# Nanobody edits against a Halobacteriovorax DOMON-like protein

The nanobody covered a surface of strands, adjoining loops and a small helical patch on a DOMON-like domain-containing protein from an unclassified Halobacteriovorax. This surface mixed aromatic and aliphatic side chains with acidic and basic ones. All structures and effects described here were computed, and none was confirmed by experiment.

Target sequence (possibly one domain of the protein): MTYSLIPFKRNETSLEVLASASIKTDLIELKYELSGPLESIMIPDEVSRDRKIGLWESTCFEFFLLDKNSSSYYEFNFSPSGMWNCFFFKKSGNELSESPCQISKFEVDKGANYFELVIHIDLNSLNQEFQNIDEFLVNLTAVLEKEKLSYWALSHGLEKPNFHDFKTYVEIKKVR

Starting nanobody: EVQLVESGGGLVQAGGSLRLSCVASGIDYDFYFAAWYRQPPGNERDWVATIVGRYTFYADSVKGRFTVSRDNAKNTLYLQMNSLEPEDTATYYCWDFYLGIWGQGTLVTVSS

A model of the two together, with the target as the first chain:
């Protein structure tokens, strides 16, 4: 399913930001696409596939995967630099740390007027309770750096962008 | 335009404590997704701690010694720093994700 991401504040832009997610038995497939005037957007060059904290400080694509029954969820961060991270937000407790995760595909393709990022996440590398769920709530988001950050998501609340607001999430069924 | 303003830095002996504060100038702002960073003299800026919603997480070098928190009644983000070491000497910056801005920084010097 492909979505047009919505910027929180109206922008004077012809920029189109598309994101898609497909959840299969063993695999989550993500794709992010930018098309339009990219010259003013900071798209970092590839560096490594290392995990890093703080990728949201610049252009960054994000995926949120929620178990609607427990309100526990994952956040994934993907930089055009190839660096990434994964965090698990438990229903109870306040401590957050990096979570185990395997990324089986991380591909960047860019040109003068387009940018594409393809990510495959090994669903079996996530917590066991997520492996047995057939329906998820998800969010697909982007932070784009121009002079300032702009915040793109499936939808937004009224006052502030909040990628952790479950009311903005959509249902995705696992495809077998 | 809104600015983030850090305070509470200063000179402290090793083993001491400091509490840093950050406010958004001129508005009553509820910090939801915010972080502390530090830049040691002559080095790159390093991540220290993040708060997002009720969740907190810390760099390994400060875990157990530093606590990030907020008080929305006072519209203030805090960093409590205990058991300070000379290696904690740096300029400390607050950052807010949804404002997308950095503070000007507050200097912390830890003497041996």
């Amino acid at each position: 399913m492909t979505y047009s991401l919505i910027p929180f504040k109206r922008n004077e832009t012809s920029l189109e930001v598309l994101a898609s997610a497909s959840i299969k038995t063993d695999l989550i497939e993500l794709k992010y696409e930018l098309s339009g005037p990219l010259e003013s957007i900071m798209i970092p060059d590839e560096v490594s596939r290392d995990r890093k904290i703080g990728l949201w400080e610049s252009t960054c694509f994000e995926f949120f995967l929620l178990d609607k029954n427990s309100s526990s969820y994952y956040e994934f961060n993907f930089s055009p630099s190839g660096m990434w991270n994964c965090f698990f937000f438990k229903k109870s407790g306040n401590e957050l740390s990096e979570s185990p995760c395997q990324i089986s595909k991380f591909e960047v393709d860019k040109g003068a007027n387009y940018f594409e990022l393809v990510i495959h996440i090994d669903l079996n590398s996530l917590n066991q309770e997520f492996q047995n769920i057939d329906e998820f709530l998800v969010n697909l988001t982007a932070v784009l750096e121009k002079e300032k950050l702009s915040y793109w998501a499936l939808s937004h609340g009224l006052e502030k962008p909040n990628f952790h607001d479950f009311k903005t999430y959509v249902e995705i069924k696992k495809v077998r | 335009e809104v600015q983030l303003v850090e305070s509470g830095g200063g000179l402290v002996q090793a083993g001491g404590s400091l509490r840093l504060s950050c406010v958004a100038s001129g508005i009553d702002y509820d910090f939801y997704f915010a972080a502390w960073y530090r830049q040691p003299p002559g080095n790159e800026r390093d991540w220290v701690a993040t708060i997002v919603g009720r969740y907190t997480f810390y760099a390994d070098s400060v875990k157990g010694r530093f606590t990030v928190s907020r008080d929305n009644a006072k519209n203030t983000l805090y960093l409590q720093m205990n058991s300070l070491e000379p290696e904690d000497t740096a300029t400390y910056y607050c950052w807010d994700f949804y404002l997308g801005i950095w503070g000007q920084g507050t200097l912390v010097t830890v003497s041996s």

Residues are numbered sequentially along each chain, not by an antibody scheme. Each mutant carried one nanobody edit and was compared with the parent, the best design up to that point.

## 1. Phe57Leu

Phe57Leu, in CDR2, was expected to enhance affinity and became the parent. Leucine met the same hydrophobic target residues as phenylalanine: Ile53, Phe87 and Leu96. The contacts did not explain the gain, though a smaller, more flexible side chain may have fitted this patch better.

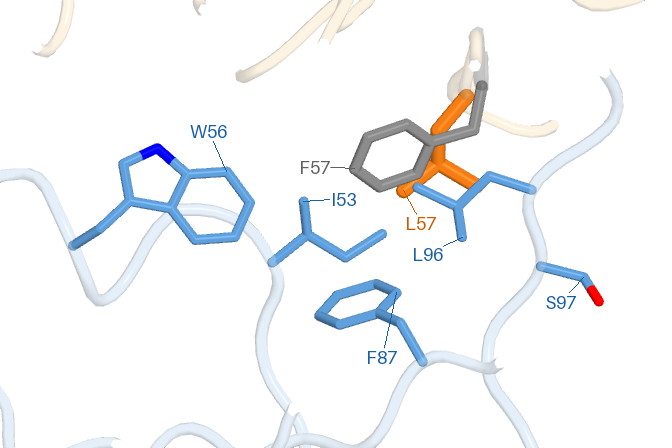
Phe57Leu beside target Ile53, Phe87 and Leu96, with the old side chain gray, the new one orange and target residues blue. Throughout, dashed lines are the polar contacts of just the one model drawn; the text follows the consensus of the predictions, so the two can differ.

## 2. Tyr55His

For Tyr55His, also in CDR2, the expectation was sharply reduced affinity. Tyrosine had rested against target Phe89, Lys90 and Asn94 and hydrogen-bonded to the Lys90 backbone. Histidine kept that bond and Phe89, but traded the other packing for Leu96. The bond alone apparently could not make up for a smaller, more polar ring.

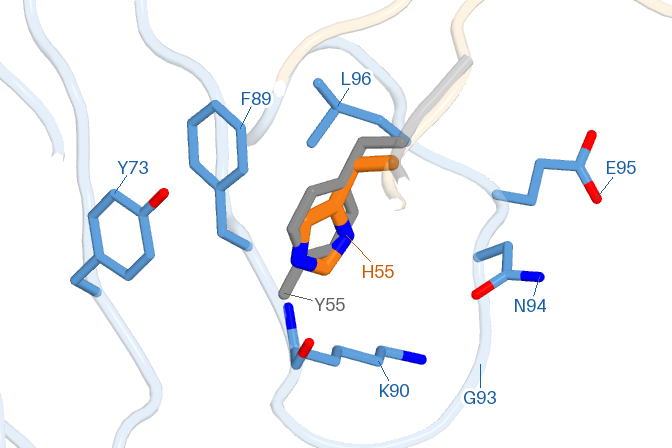
Tyr55His with target Phe89, Lys90, Asn94 and Leu96.

## 3. Val52Ser

The CDR2 edit Val52Ser was expected to reduce affinity greatly. Valine had nestled against target Phe89 and His164, whereas the serine mutant could not be placed reliably. Those rings probably needed a nonpolar partner, which serine could not supply.

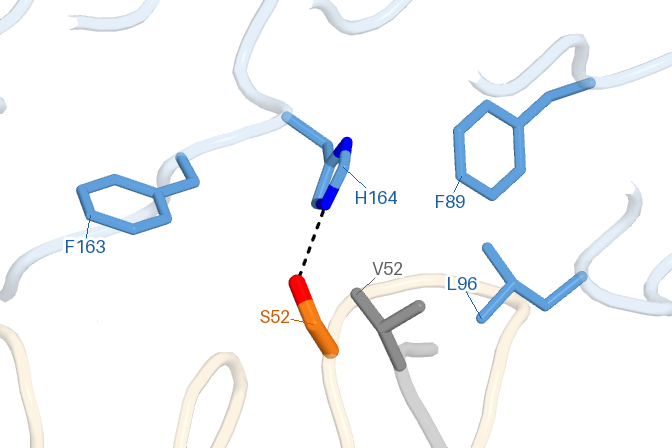
Val52Ser with target Phe89, Leu96 and His164.

## 4. Tyr55Glu

A steep fall in affinity was expected from Tyr55Glu, and no dependable binding arrangement emerged. Glutamate removed the ring that had lain against target Phe89 and may have put a charge in a poorly suited spot, despite nearby target Lys90.

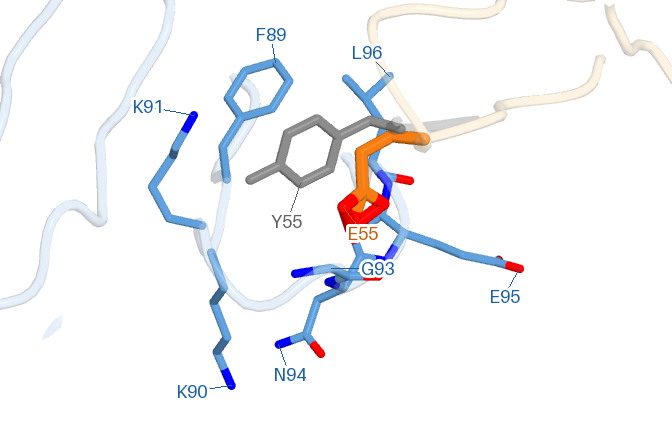
Tyr55Glu with target Phe89, Lys90, Asn94 and Glu95.

## 5. Tyr55Ser

Tyr55Ser was expected to reduce affinity markedly. Serine touched target Phe89 and Leu96 but lost tyrosine's contacts with Lys90 and Asn94. The nanobody's Arg54 also lost its hydrogen bonds to the backbone of target Lys90, Lys91 and Gly93, suggesting that the large ring had helped position its neighbor.

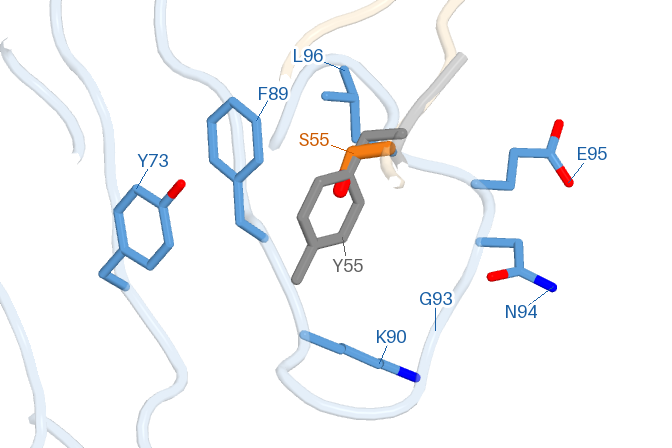
Tyr55Ser with target Phe89, Lys90, Gly93 and Leu96.

## 6. Tyr55Arg

With Tyr55Arg, affinity was expected to drop substantially, and the nanobody's placement was uncertain. Arginine had the length, but presumably could not replace a broad aromatic face against target Phe89.

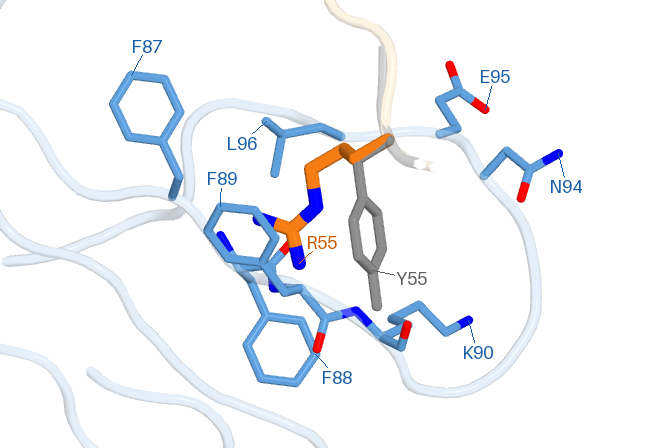
Tyr55Arg laid onto the parent's pose, with target Phe89, Lys90 and Asn94.

## 7. Leu57Tyr

Leu57Tyr was expected to bring a large reduction in affinity. Leucine's contacts with target Ile53, Phe87 and Leu96 gave way to an unreliable model. Since phenylalanine had been accommodated here, the added hydroxyl was the likely problem, through either crowding or burial without a partner.

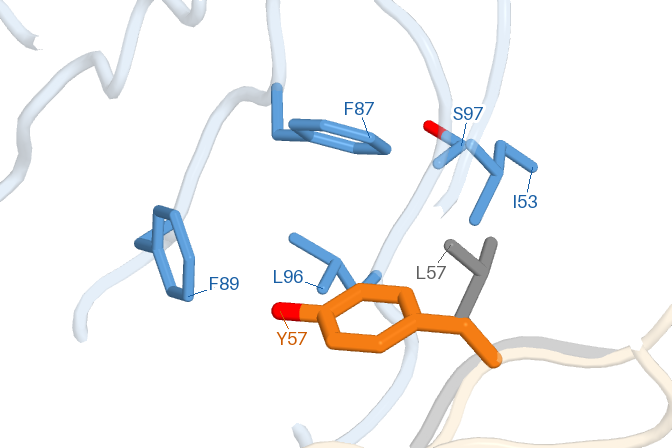
Leu57Tyr laid onto the parent's pose, with target Ile53, Phe87 and Leu96.

## 8. Tyr55Met

Much lower affinity was expected for Tyr55Met, which yielded no trustworthy complex. Methionine offered a flexible hydrophobic chain, but seemingly could not stand in for tyrosine's flat ring and hydroxyl beside target Phe89 and Lys90.

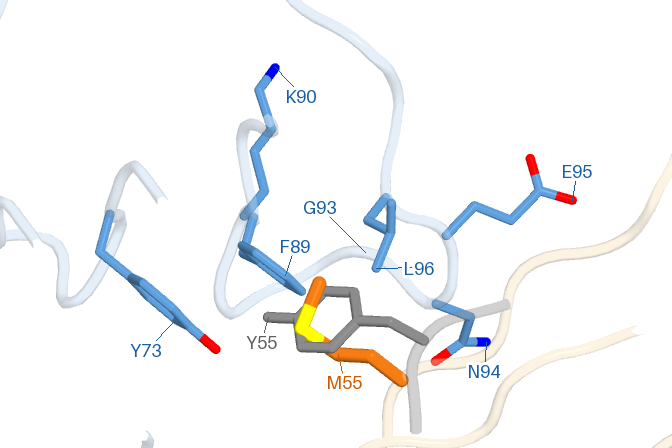
Tyr55Met with target Phe89, Lys90 and Asn94.

## 9. Gly100Trp

In CDR3, Gly100Trp was expected to reduce affinity severely. Glycine had only grazed target Leu149 and Tyr151, and with tryptophan the nanobody's position became doubtful. The indole may have been too bulky, or may have distorted the loop.

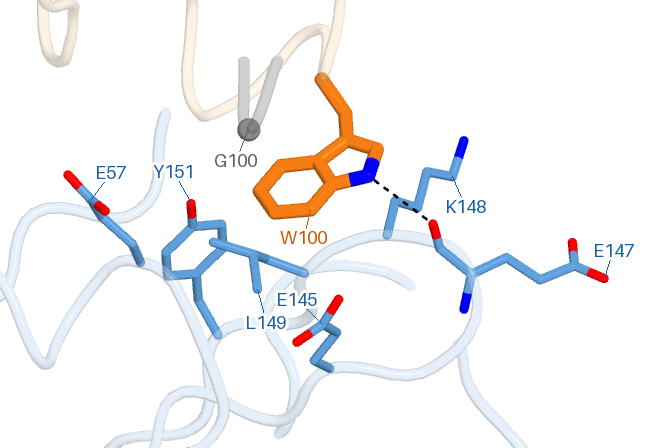
Gly100Trp with target Glu57, Leu149 and Tyr151.

## 10. Tyr55Leu

Tyr55Leu carried an expected heavy loss of affinity. No credible arrangement replaced tyrosine's contacts with target Phe89, Lys90 and Asn94. As with methionine, hydrophobicity alone appeared insufficient.

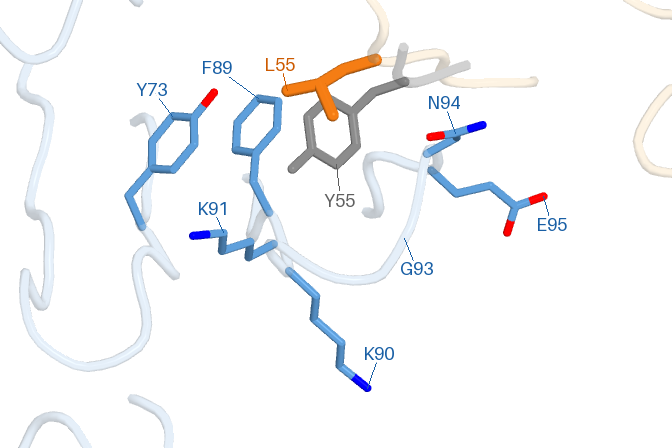
Tyr55Leu with target Phe89, Lys90 and Asn94.

## 11. Phe33Lys

Affinity was expected to rise with the CDR1 edit Phe33Lys, and this mutant became the parent. Phenylalanine had leaned on target Trp56. Lysine instead formed a salt bridge with target Glu75 and a hydrogen bond to His164. Satisfying these polar groups probably outweighed the lost aromatic contact.

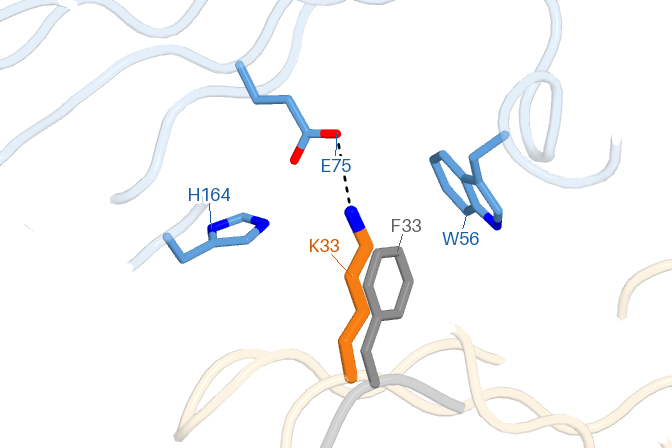
Phe33Lys with target Trp56, Glu75 and His164.

## 12. Leu99Tyr

Leu99Tyr, in CDR3, was expected to leave affinity about unchanged, so the parent stayed. Both side chains merely brushed target Tyr151. Elsewhere, the nanobody's Asp30 gained a salt bridge with target Lys160, and its Tyr98 exchanged contacts with target Asn162 for one with Phe8, to no clear net effect.

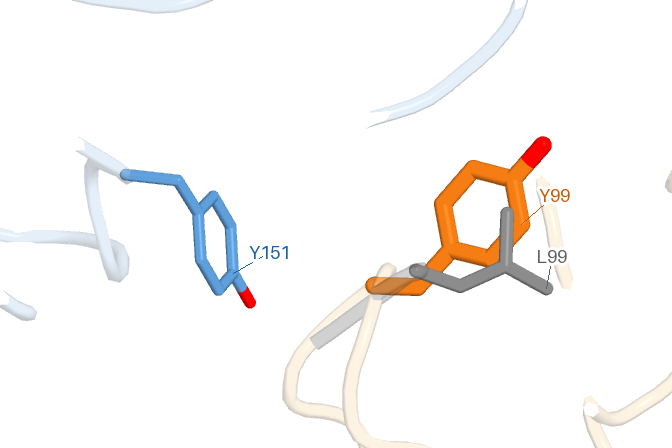
Leu99Tyr with target Tyr151.

## 13. Tyr98Arg

The neighboring edit Tyr98Arg was expected to reduce affinity. In the parent, tyrosine lay along target Lys160, Pro161 and Asn162 and hydrogen-bonded to Asn162. Arginine retained only the Lys160 and Pro161 contacts, and the nanobody's Asp30 lost its backbone hydrogen bond to Lys160. A ring likely suited this loop better than a positive charge beside a lysine.

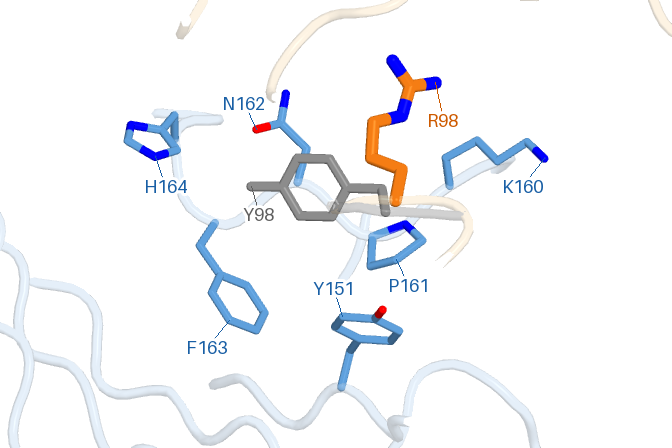
Tyr98Arg with target Lys160, Pro161 and Asn162.

## 14. Arg54Glu

Enhanced affinity was expected from Arg54Glu in CDR2, and it was carried forward. Arginine had hydrogen-bonded to target Asn94 and to the backbone of Lys90, Lys91 and Gly93, while glutamate only skimmed Asn94. The nanobody's Tyr55 lost its hydrogen bond to target Lys90, and its Thr56 lost backbone pairing with Asn94 and Leu96.

In exchange, Tyr55 gained contact with target Glu95 and Leu96, and the nanobody's Trp95 reached target Leu149. This repacking, or a negative charge near the two target lysines, may have offset the lost bonds, although the contacts did not settle the cause.

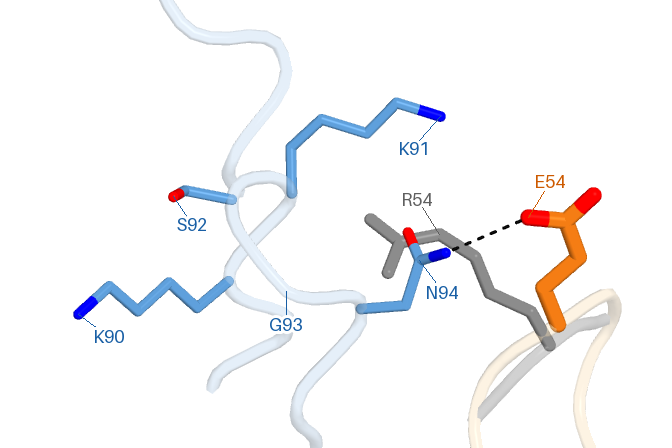
Arg54Glu with target Lys90, Lys91, Gly93 and Asn94.

## 15. Leu99His

Little change in affinity was expected from Leu99His, and the parent was retained. Histidine, like leucine, hardly reached target Tyr151. The nanobody's Asp30 swapped its backbone hydrogen bond to target Lys160 for a salt bridge, and its Phe97 gained contact with target Val143 and Tyr151. Position 99 itself seemed peripheral.

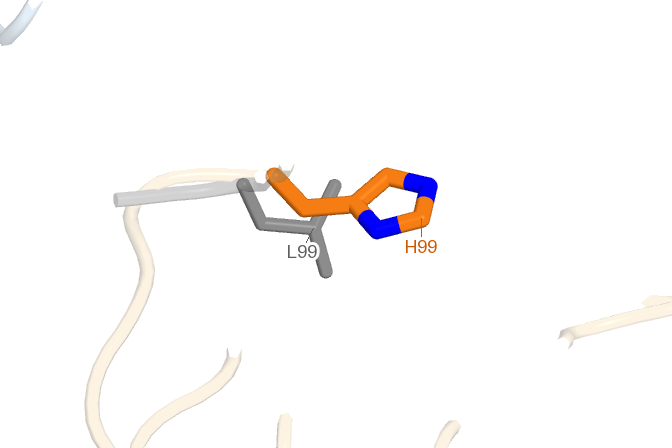
Leu99His, with no target residue close enough to be drawn.

## 16. Gly100Ser

Gly100Ser was expected to be roughly neutral for affinity and was not kept. In this parent, the glycine backbone hydrogen-bonded to target Tyr151, whereas serine rested against Leu149. The nanobody's Phe97 gained packing while its Tyr55, Trp95 and Tyr98 each lost some. The site apparently had room for a small side chain but drew no benefit from it.

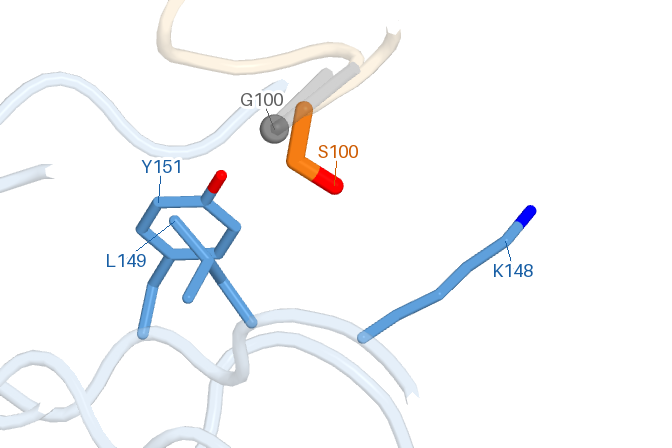
Gly100Ser with target Lys148, Leu149 and Tyr151.

## 17. Tyr55Trp

Tyr55Trp was expected to reduce affinity, leaving the parent in place. Tryptophan kept tyrosine's contacts with target Phe89, Asn94, Glu95 and Leu96, exchanged packing against Lys90 for Tyr73 and Lys91, and hydrogen-bonded to the Lys90 and Glu95 backbone. These richer contacts did not explain the decline. It was milder than those of the other edits here, albeit from a different parent, which suggested a preference for a large aromatic ring.

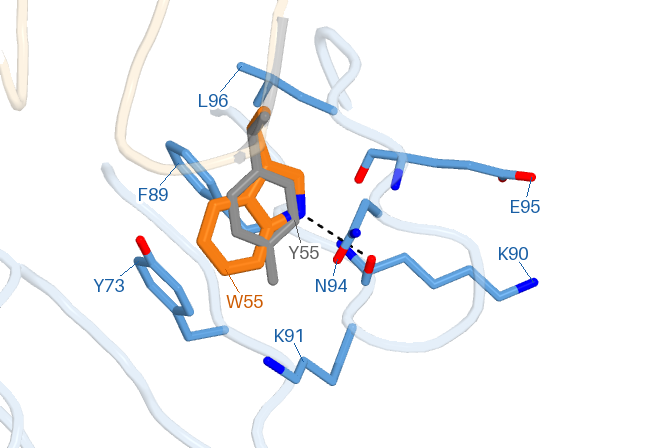
Tyr55Trp with target Tyr73, Phe89, Lys90, Glu95 and Leu96.

## The final design

The best design carried Phe33Lys + Arg54Glu + Phe57Leu. It was expected to enhance affinity greatly over the starting nanobody, and its interface was modelled with confidence.

Final nanobody: EVQLVESGGGLVQAGGSLRLSCVASGIDYDFYKAAWYRQPPGNERDWVATIVGEYTLYADSVKGRFTVSRDNAKNTLYLQMNSLEPEDTATYYCWDFYLGIWGQGTLVTVSS

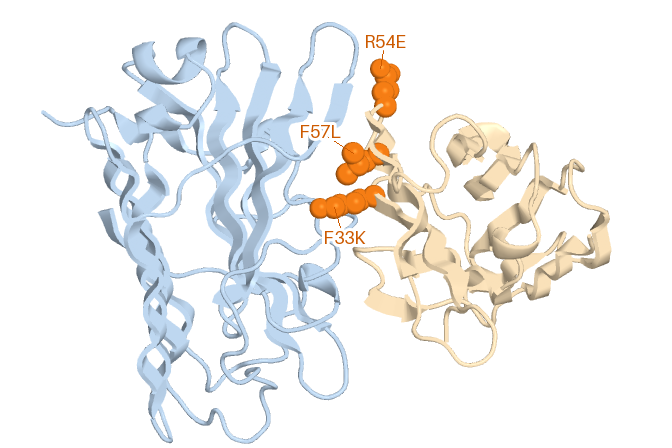
The final complex, with the target pale blue, the nanobody pale orange and the side chains changed by Phe33Lys + Arg54Glu + Phe57Leu as orange spheres.

## What the target wanted

The predictions favored a CDR2 closely fitted to the target's Phe87, Phe89 and Leu96 patch, with nonpolar valine at nanobody position 52, tyrosine at 55 and leucine at 57. They also favored lysine at 33, facing target Glu75 and His164, and glutamate over arginine at 54, near target Lys90 and Lys91. In CDR3, tyrosine at 98 suited the loop around target Pro161, position 100 accepted glycine or serine, and 99 tolerated both edits tried.

Other nanobody contacts were never tested by editing. Tyr37, Trp95 and Trp102 gathered around target Glu57, Trp47 met Ile53, Phe97 met Trp56 and Tyr151, and Asp30 and Tyr32 engaged the loop from Lys160 to His164.

The predictions argued against every replacement tried for the nanobody's Tyr55, and against serine at 52, tyrosine at 57, arginine at 98 and tryptophan at 100. They favored matching shape and charge over simply adding bulk or hydrogen bonds.